# Designing a minibinder against an RNA-binding protein from Leptolyngbyaceae

Target, an RNA-binding protein from Leptolyngbyaceae: MGNHPSVDRGKQWLEQVLALSGLDVAVVAEIRESLCEHSCWLEIDPTNLNEAQQSALIGENGHVIDALQYLANVTLNLDVPEADKGAYTVDLSGYREARHQVLETLAEAAIAKLNAGNQEAEIPGLSAAERRQLHHWIEQNEELSTFSRGQEPERHLVVCRKAAVAPTE

Starting binder: MTAKEFFKFLFKDGDKPFDLDTFLKALAVFIEMVDDEPPDEENEEVVIKFARYLNERIKKKKQ

This is the structural model for those sequences.
């Protein structure tokens, strides 16, 4: 049996958590393969949220909506057998797709710096999850390597070329 | 911010409604501090306690 958390349970949980904070929102939930992951997407309907409330729910660089997503994954998988645990994505106003495009642009800019002759390029302002995502994406290119440098909250991703293999390459 | 400080911050005034903006910002700071590697056992335990607390709050509201 795959990881199929209750779609209705995820929808209801998120609506009820936000209601505890005085927000009367609807959540649309569906299983979706997006951004290379199977997950239950919990889409917050912005209809009853003004722009300030939407900005507050997203937070700087998505820090707040990422925290809400983390909490969803902990809570909705609580006391669930490992084989039945699911993944949940929390989104508002298309934030996830927009953020993905920003991350791709940052990766492309870092690679462009290496192509211009720099030995390293740094990408700051990423969460731990975002650094893991870019690490996997960038390292699909066998000529490139990444590692993290620094400590939170200044920890950043470094992109560089792999060292040359022995002369027989 | 430690896990105990985070918990105290969230529940300082008992079971009264809390400010969503303050809660989510504090949670974001806490998660970023612990989410780079598997979280340490103490911090994970606090998040689980909070998750159970939220579930109990939701059940009481429905009744």
């Amino acid at each position: 049996m795959g990881n199929h958390p209750s779609v209705d349970r995820g929808k209801q949980w998120l609506e009820q958590v936000l209601a505890l904070s005085g927000l009367d929102v609807a959540v649309v939930a569906e299983i979706r393969e997006s951004l290379c992951e199977h997950s239950c997407w919990l889409e917050i309907d912005p209809t009853n949220l003004n722009e300030a409330q939407q900005s507050a729910l997203i937070g700087e660089n998505g820090h707040v909506i990422d925290a809400l997503q983390y909490l969803a994954n902990v809570t909705l998988n609580l006391d669930v057998p490992e084989a039945d645990k699911g993944a949940y994505t929390v989104d508002l106003s298309g934030y996830r797709e927009a953020r993905h495009q920003v991350l791709e642009t940052l990766a492309e800019a870092a690679i462009a710096k290496l192509n211009a002759g720099n030995q390293e390029a740094e990408i700051p302002g990423l969460s731990a999850a975002e650094r893991r995502q870019l690490h996997h994406w960038i390292e699909q290119n066998e000529e490139l390597s990444t590692f993290s440098r620094g400590q939170e909250p200044e920890r950043h991703l470094v992109v560089c070329r792999k060292a040359a293999v022995a002369p027989t390459e | 911010m430690t896990a105990k400080e985070f918990f105290k911050f969230l529940f300082k005034d008992g079971d009264k409604p809390f400010d969503l903006d303050t809660f989510l910002k504090a949670l974001a700071v806490f998660i970023e501090m612990v989410d780079d590697e598997p979280p340490d056992e103490e911090n994970e335990e606090v998040v689980i306690k909070f998750a159970r607390y939220l579930n109990e709050r939701i059940k009481k509201k429905k009744q």

All structures and effects here are computed rather than measured, with each variant judged by a score for its predicted interface.

## L54Y

What happens when L54, in the binder's third helix, becomes tyrosine? L54Y is far inferior to the starting binder by the score and is dropped. The leucine rests against target L71, while the tyrosine variant cannot be placed on the target with confidence. A rigid, polar-tipped ring may not fit this hydrophobic spot.

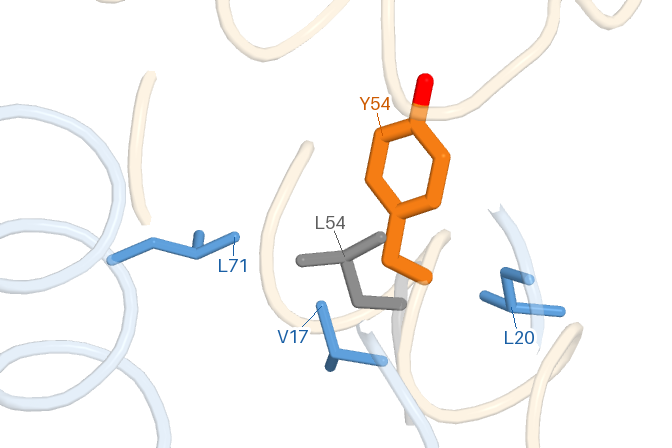
L54Y near target V17, L20 and L71, with the old side chain gray, the new one orange and target residues blue. Throughout, dashed lines are the polar contacts of just the one model drawn; the text counts only contacts that most of the models share.

## N55M

How does methionine fare one residue along? N55M is predicted to be helpful and enters the working design. Asparagine only grazes target W13 and T75, whereas methionine settles against T75, plausibly because a flexible, nonpolar chain covers it better. Contacts also shift along the binder's second helix, where F23 gains target S21 and L68 but L27 loses target L71.

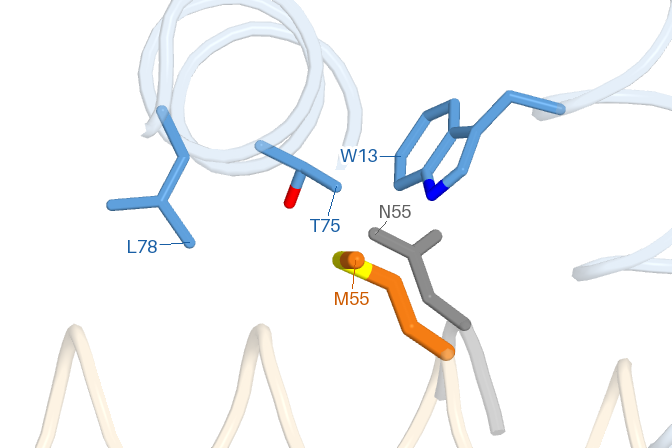
N55M beside target W13, T75 and L78.

## V47R

Can arginine replace V47 in the third helix? The prediction for V47R is very harmful, so valine stays. It lies against target Y70 and V74, and with arginine no reliable complex emerges. A long, charged chain is probably hard to accommodate on this largely nonpolar surface.

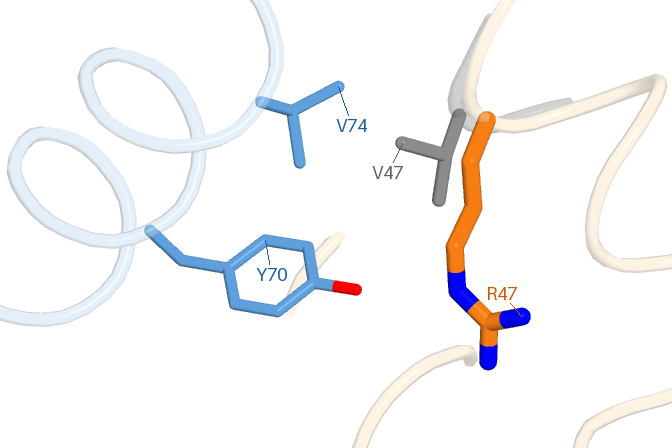
V47R with target Y70 and V74.

## F50K

What about lysine for F50, a turn further on? By the score, F50K falls far below the working design and is discarded. Phenylalanine covers target L71, while the lysine variant has no dependable binding pose. Trading a hydrophobic ring for a charge likely spoils the packing around that leucine.

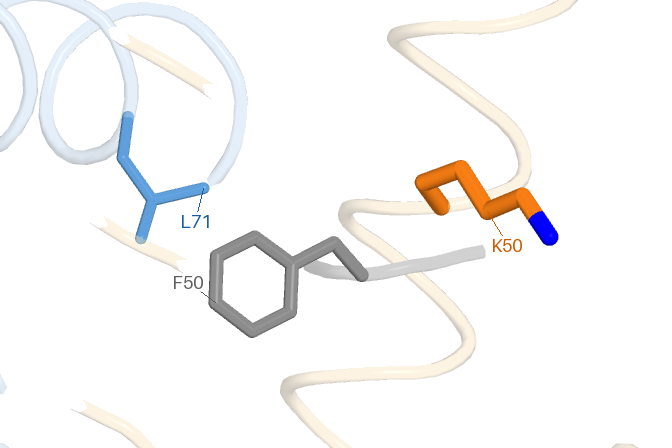
F50K next to target L71.

## L27Y

How does tyrosine do at position 27, in the second helix? L27Y is inferior by the score and is not kept. Leucine touches target V64, A67 and L68; tyrosine keeps A67 but exchanges the others for L71. Binder F23 also loses target V17, S21 and L68, which suggests that the larger ring disturbs the neighboring packing.

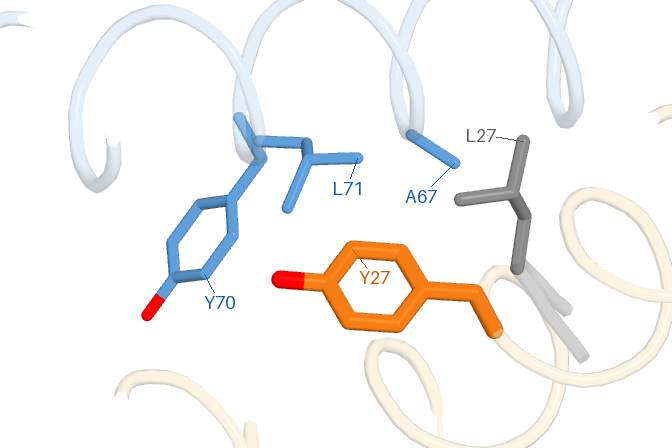
L27Y with target A67, Y70 and L71, the old binder overlaid on the new pose.

## L54F

Does phenylalanine suit position 54? L54F is predicted to be severely harmful, and leucine remains. As with tyrosine, the contact with target L71 gives way to an uncertain pose. The hydroxyl therefore cannot be the whole explanation, and the bulk or flat shape of the ring is the likelier problem.

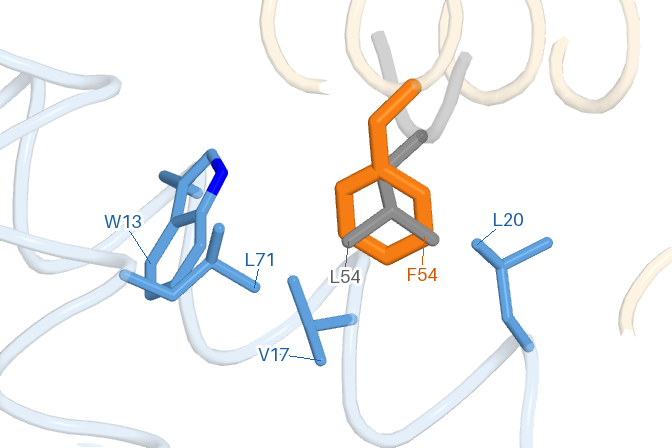
L54F amid target W13, V17, L20 and L71.

## A51S+K61F

What comes of changing A51 and K61 together in the third helix? A51S+K61F is superior by the score, and both mutations are carried forward. Serine keeps alanine's contact with target T75 and adds a hydrogen bond to it. Lysine barely reaches target A19, whereas phenylalanine lies against A19 and L20. Either the polar pairing or the added hydrophobic cover could be responsible, since neither is tested alone.

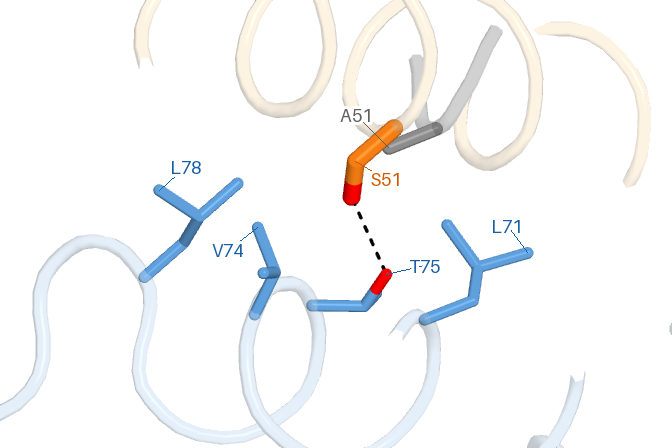
A51S with target L71, V74, T75 and L78.

## F23N+E32R

And a pair in the second helix, asparagine at 23 and arginine at 32? F23N+E32R proves far inferior by the score, so neither is retained. Asparagine holds no steady contact where phenylalanine touched target S21. Arginine leaves target S127 and E152, escaping glutamate's like-charge encounter with the latter, and hydrogen-bonds to target H63. Meanwhile binder L24 loses target A56 and L57. Lost hydrophobic packing may outweigh the new bond, but the blame cannot be assigned to either mutation.

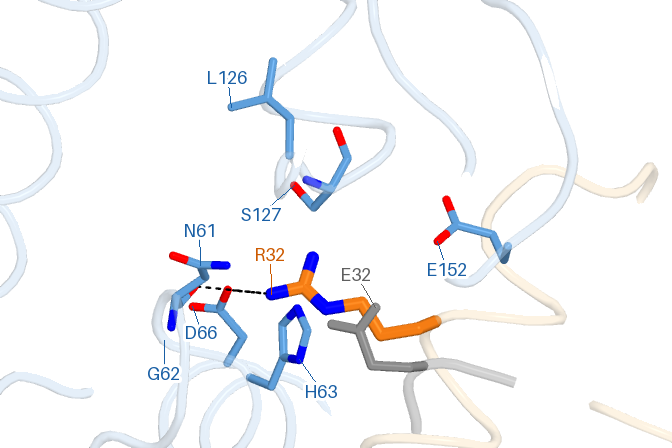
E32R among target residues including H63, S127 and E152.

## D35E

Does an extra methylene matter at D35, in the loop after the second helix? D35E is predicted to do great harm and is set aside. Both acids touch target Y70 and A128 and form a salt bridge with R132, so their own contacts do not explain the result. The longer chain may shift the loop, since binder D36 moves close to the like-charged target E152 and binder E37 loses its packing against R132.

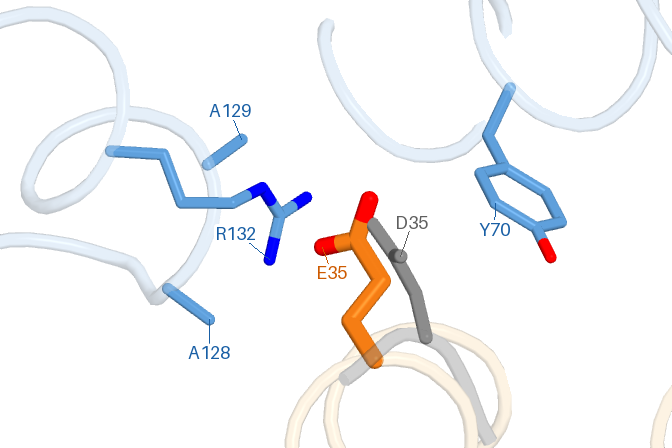
D35E with target Y70, A128, A129 and R132.

## F11W

What does tryptophan do in place of F11, in the first helix? The score rates F11W inferior, and phenylalanine stays. The original ring just brushes target L20, and the larger one makes no lasting target contact. So small a change at the interface leaves the decline largely unexplained.

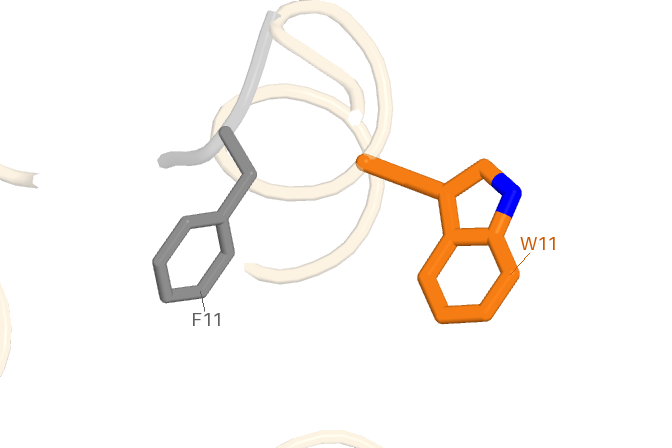
F11W, with the old binder overlaid on the new pose and no target residue near enough to draw.

## A28S

Can serine stand in for A28, in the second helix? A28S is predicted to be harmless but no real improvement, so the working design keeps alanine. Alanine sits against target H63 and V64, which serine only skims. Nearby, binder F30 picks up target L71 as binder L27 lets it go. Serine is presumably small enough for such adjustments to compensate.

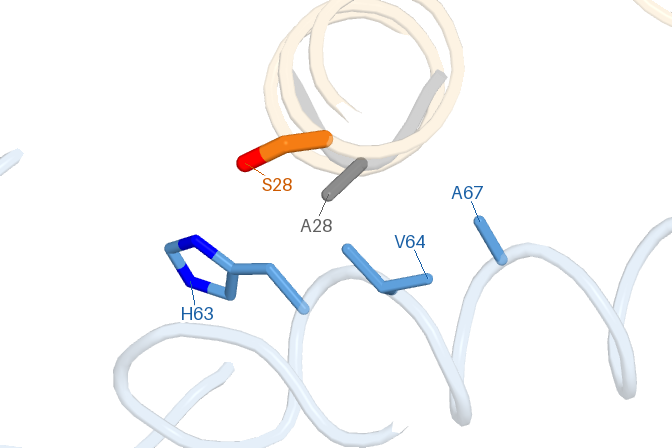
A28S facing target H63, V64 and A67.

## P17Y

What if P17, in the loop before the second helix, becomes tyrosine? P17Y leaves the score about level and is not adopted. Proline touches target L20, while tyrosine makes only glancing contact with target S21. Binder F18 takes up the contact with L20, which may offset the loss.

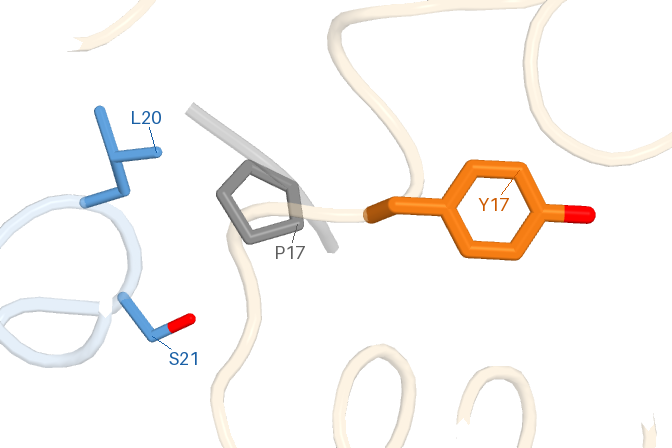
P17Y near target L20 and S21.

## E32I

How does isoleucine compare with glutamate at position 32? E32I is superior by the score and joins the working design. Glutamate lies against target S127 and E152, placing negative charges close together; isoleucine packs against target H63. Relief of that repulsion and a nonpolar contact probably both contribute, and the gain comes even though binder D36 loses its salt bridge with target R155.

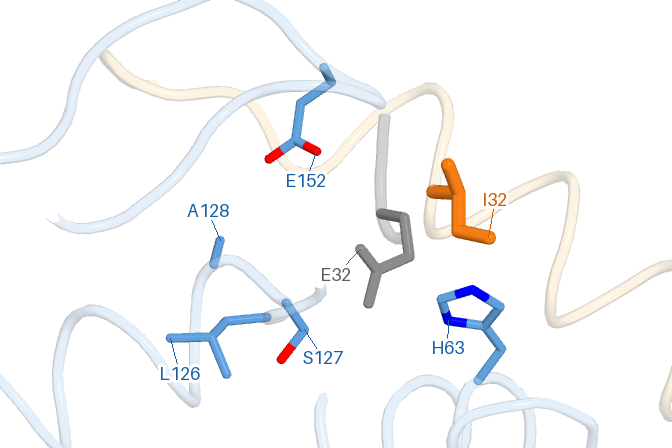
E32I with target H63, L126, S127, A128 and E152.

## L24E

What follows from putting glutamate at L24, in the second helix? L24E is predicted to be highly harmful and goes no further. Leucine nestles against target A56, L57 and V64, but with glutamate the model finds no convincing placement for the binder. Burying a carboxylate among these nonpolar side chains would cost it its water with little in return.

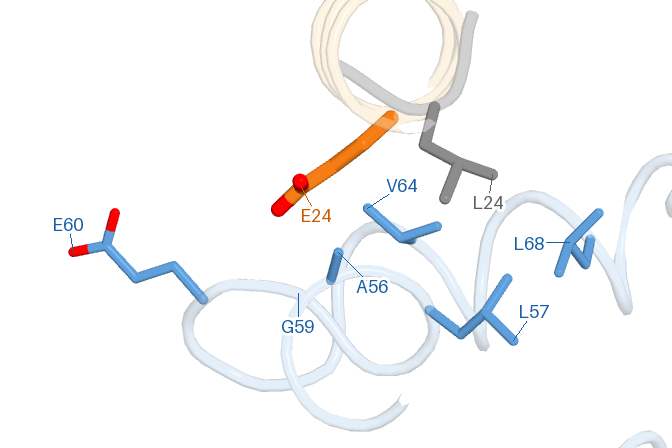
L24E among target residues including A56, L57 and V64.

## A28F

How is phenylalanine received at position 28? A28F is greatly inferior by the score, so alanine stays. The ring retains target H63 but loses V64. Binder I32 also loses H63, and binder D35 loses target Y70. Given that serine is tolerated, the likely constraint is space, with a large group wedging the helix away from its usual seat.

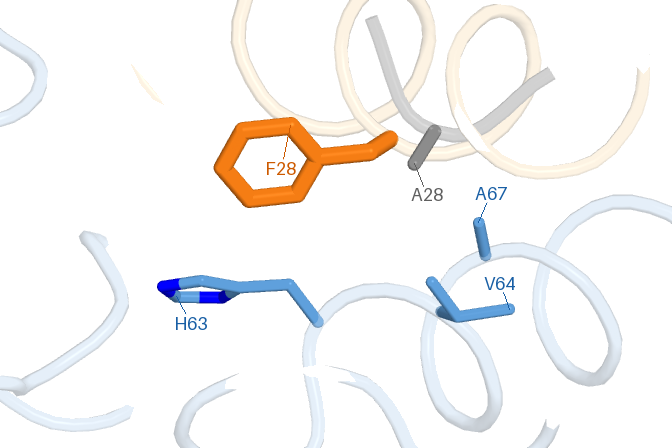
A28F beside target H63, V64 and A67.

## L20T

What does threonine bring in place of the binder's own L20, in the second helix? The prediction is that L20T is helpful, and the working design takes it up. Threonine preserves leucine's contacts with target S21 and L23 and adds a hydrogen bond to the backbone of S21. That bond is the probable benefit, as a loop can leave backbone groups available to a short polar side chain.

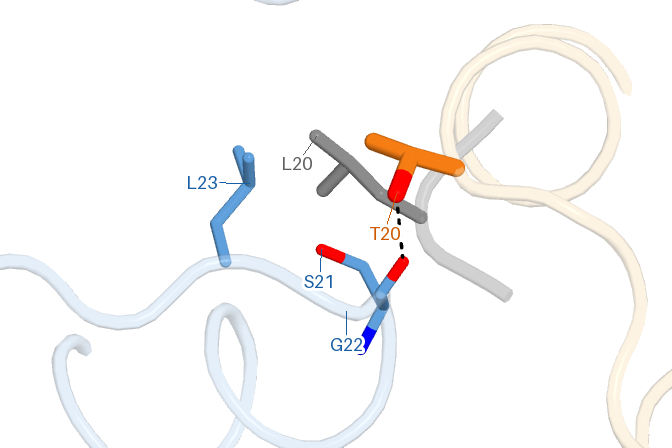
Binder mutation L20T with target S21, G22 and L23.

## V47G

What if position 47 has no side chain at all? V47G comes out roughly even by the score, and valine is retained. Glycine scarcely touches target Y70, L71 and V74, giving up valine's packing, while contacts rearrange around binder F23 and L27. Valine thus seems dispensable, which suggests that arginine's trouble comes from the bulk or charge it introduces.

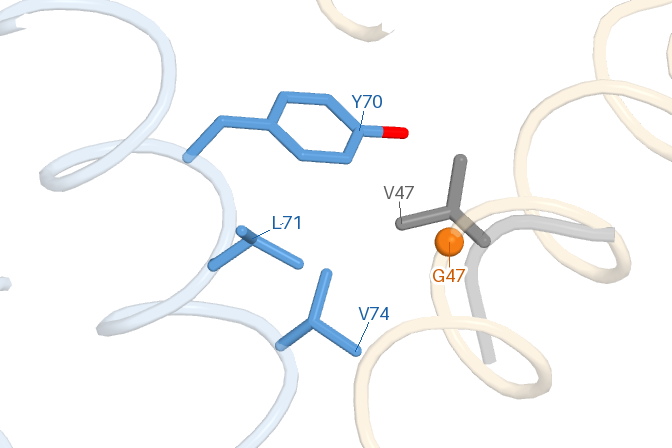
V47G near target Y70, L71 and V74.

## D36A

What is the effect of alanine at loop position 36? D36A is predicted to make little difference and is not carried forward. In the working design, aspartate only grazes target R132, and alanine does the same. With its salt bridges already gone, the charge here seems to contribute little.

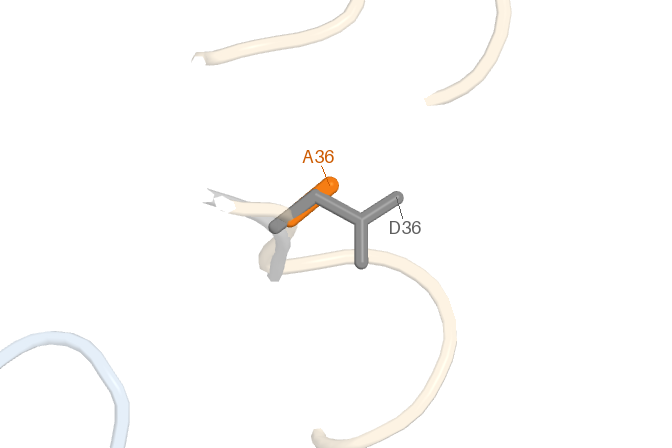
D36A, with no target residue close enough to be shown.

## P17Q

How does glutamine fare at position 17? P17Q is neither superior nor inferior by the score to any real degree, so proline remains. By now proline only brushes target L20; glutamine has no steady contact, though binder K16 gains target S21. Together with the tyrosine variant, this points to a permissive position at the rim of the interface.

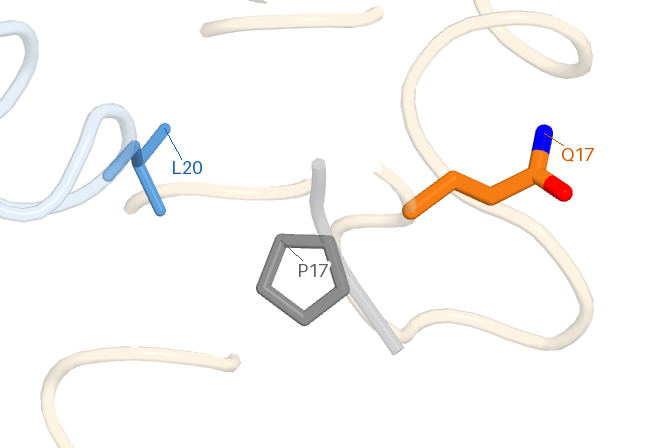
P17Q near target L20.

## The final design and what the target favors

The best design combines L20T, E32I, A51S, N55M and K61F. It is far superior to the starting binder by the score, and its interface is predicted with confidence.

Final binder: MTAKEFFKFLFKDGDKPFDTDTFLKALAVFIIMVDDEPPDEENEEVVIKFSRYLMERIKKFKQ

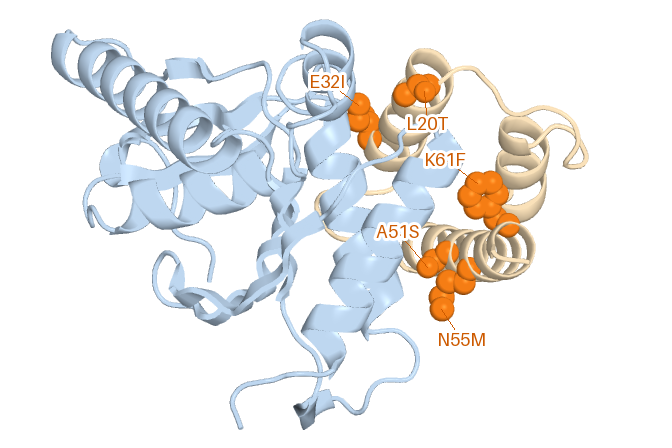
The final complex, with the target pale blue, the binder pale orange and the changed side chains as orange spheres.

The predictions favor a closely fitted hydrophobic core from the binder's second and third helices. They prefer leucine at 24 against target A56, L57 and V64, leucine at 27 and phenylalanine at 50 against target L71, leucine at 54, and a small residue at 28 facing target H63 and V64. Methionine suits position 55 against target T75, and isoleucine suits 32 beside target H63 and E152.

Short hydroxyl side chains fit where they have a partner: T20 with the backbone of target S21, and S51 with target T75, although S51 is supported only together with F61, which covers target L20. Salt bridges border the core, linking binder D35 to target R132, E37 to R131 and R155, and R52 to D79.

The predictions argue against charges at 24, 47 and 50, aromatic rings at 27, 28 and 54, tryptophan at 11, a longer acid at 35, an acid at 32, and the combination F23N+E32R. Positions 17 and 36 appear forgiving, and 47 can shrink to glycine with little predicted cost.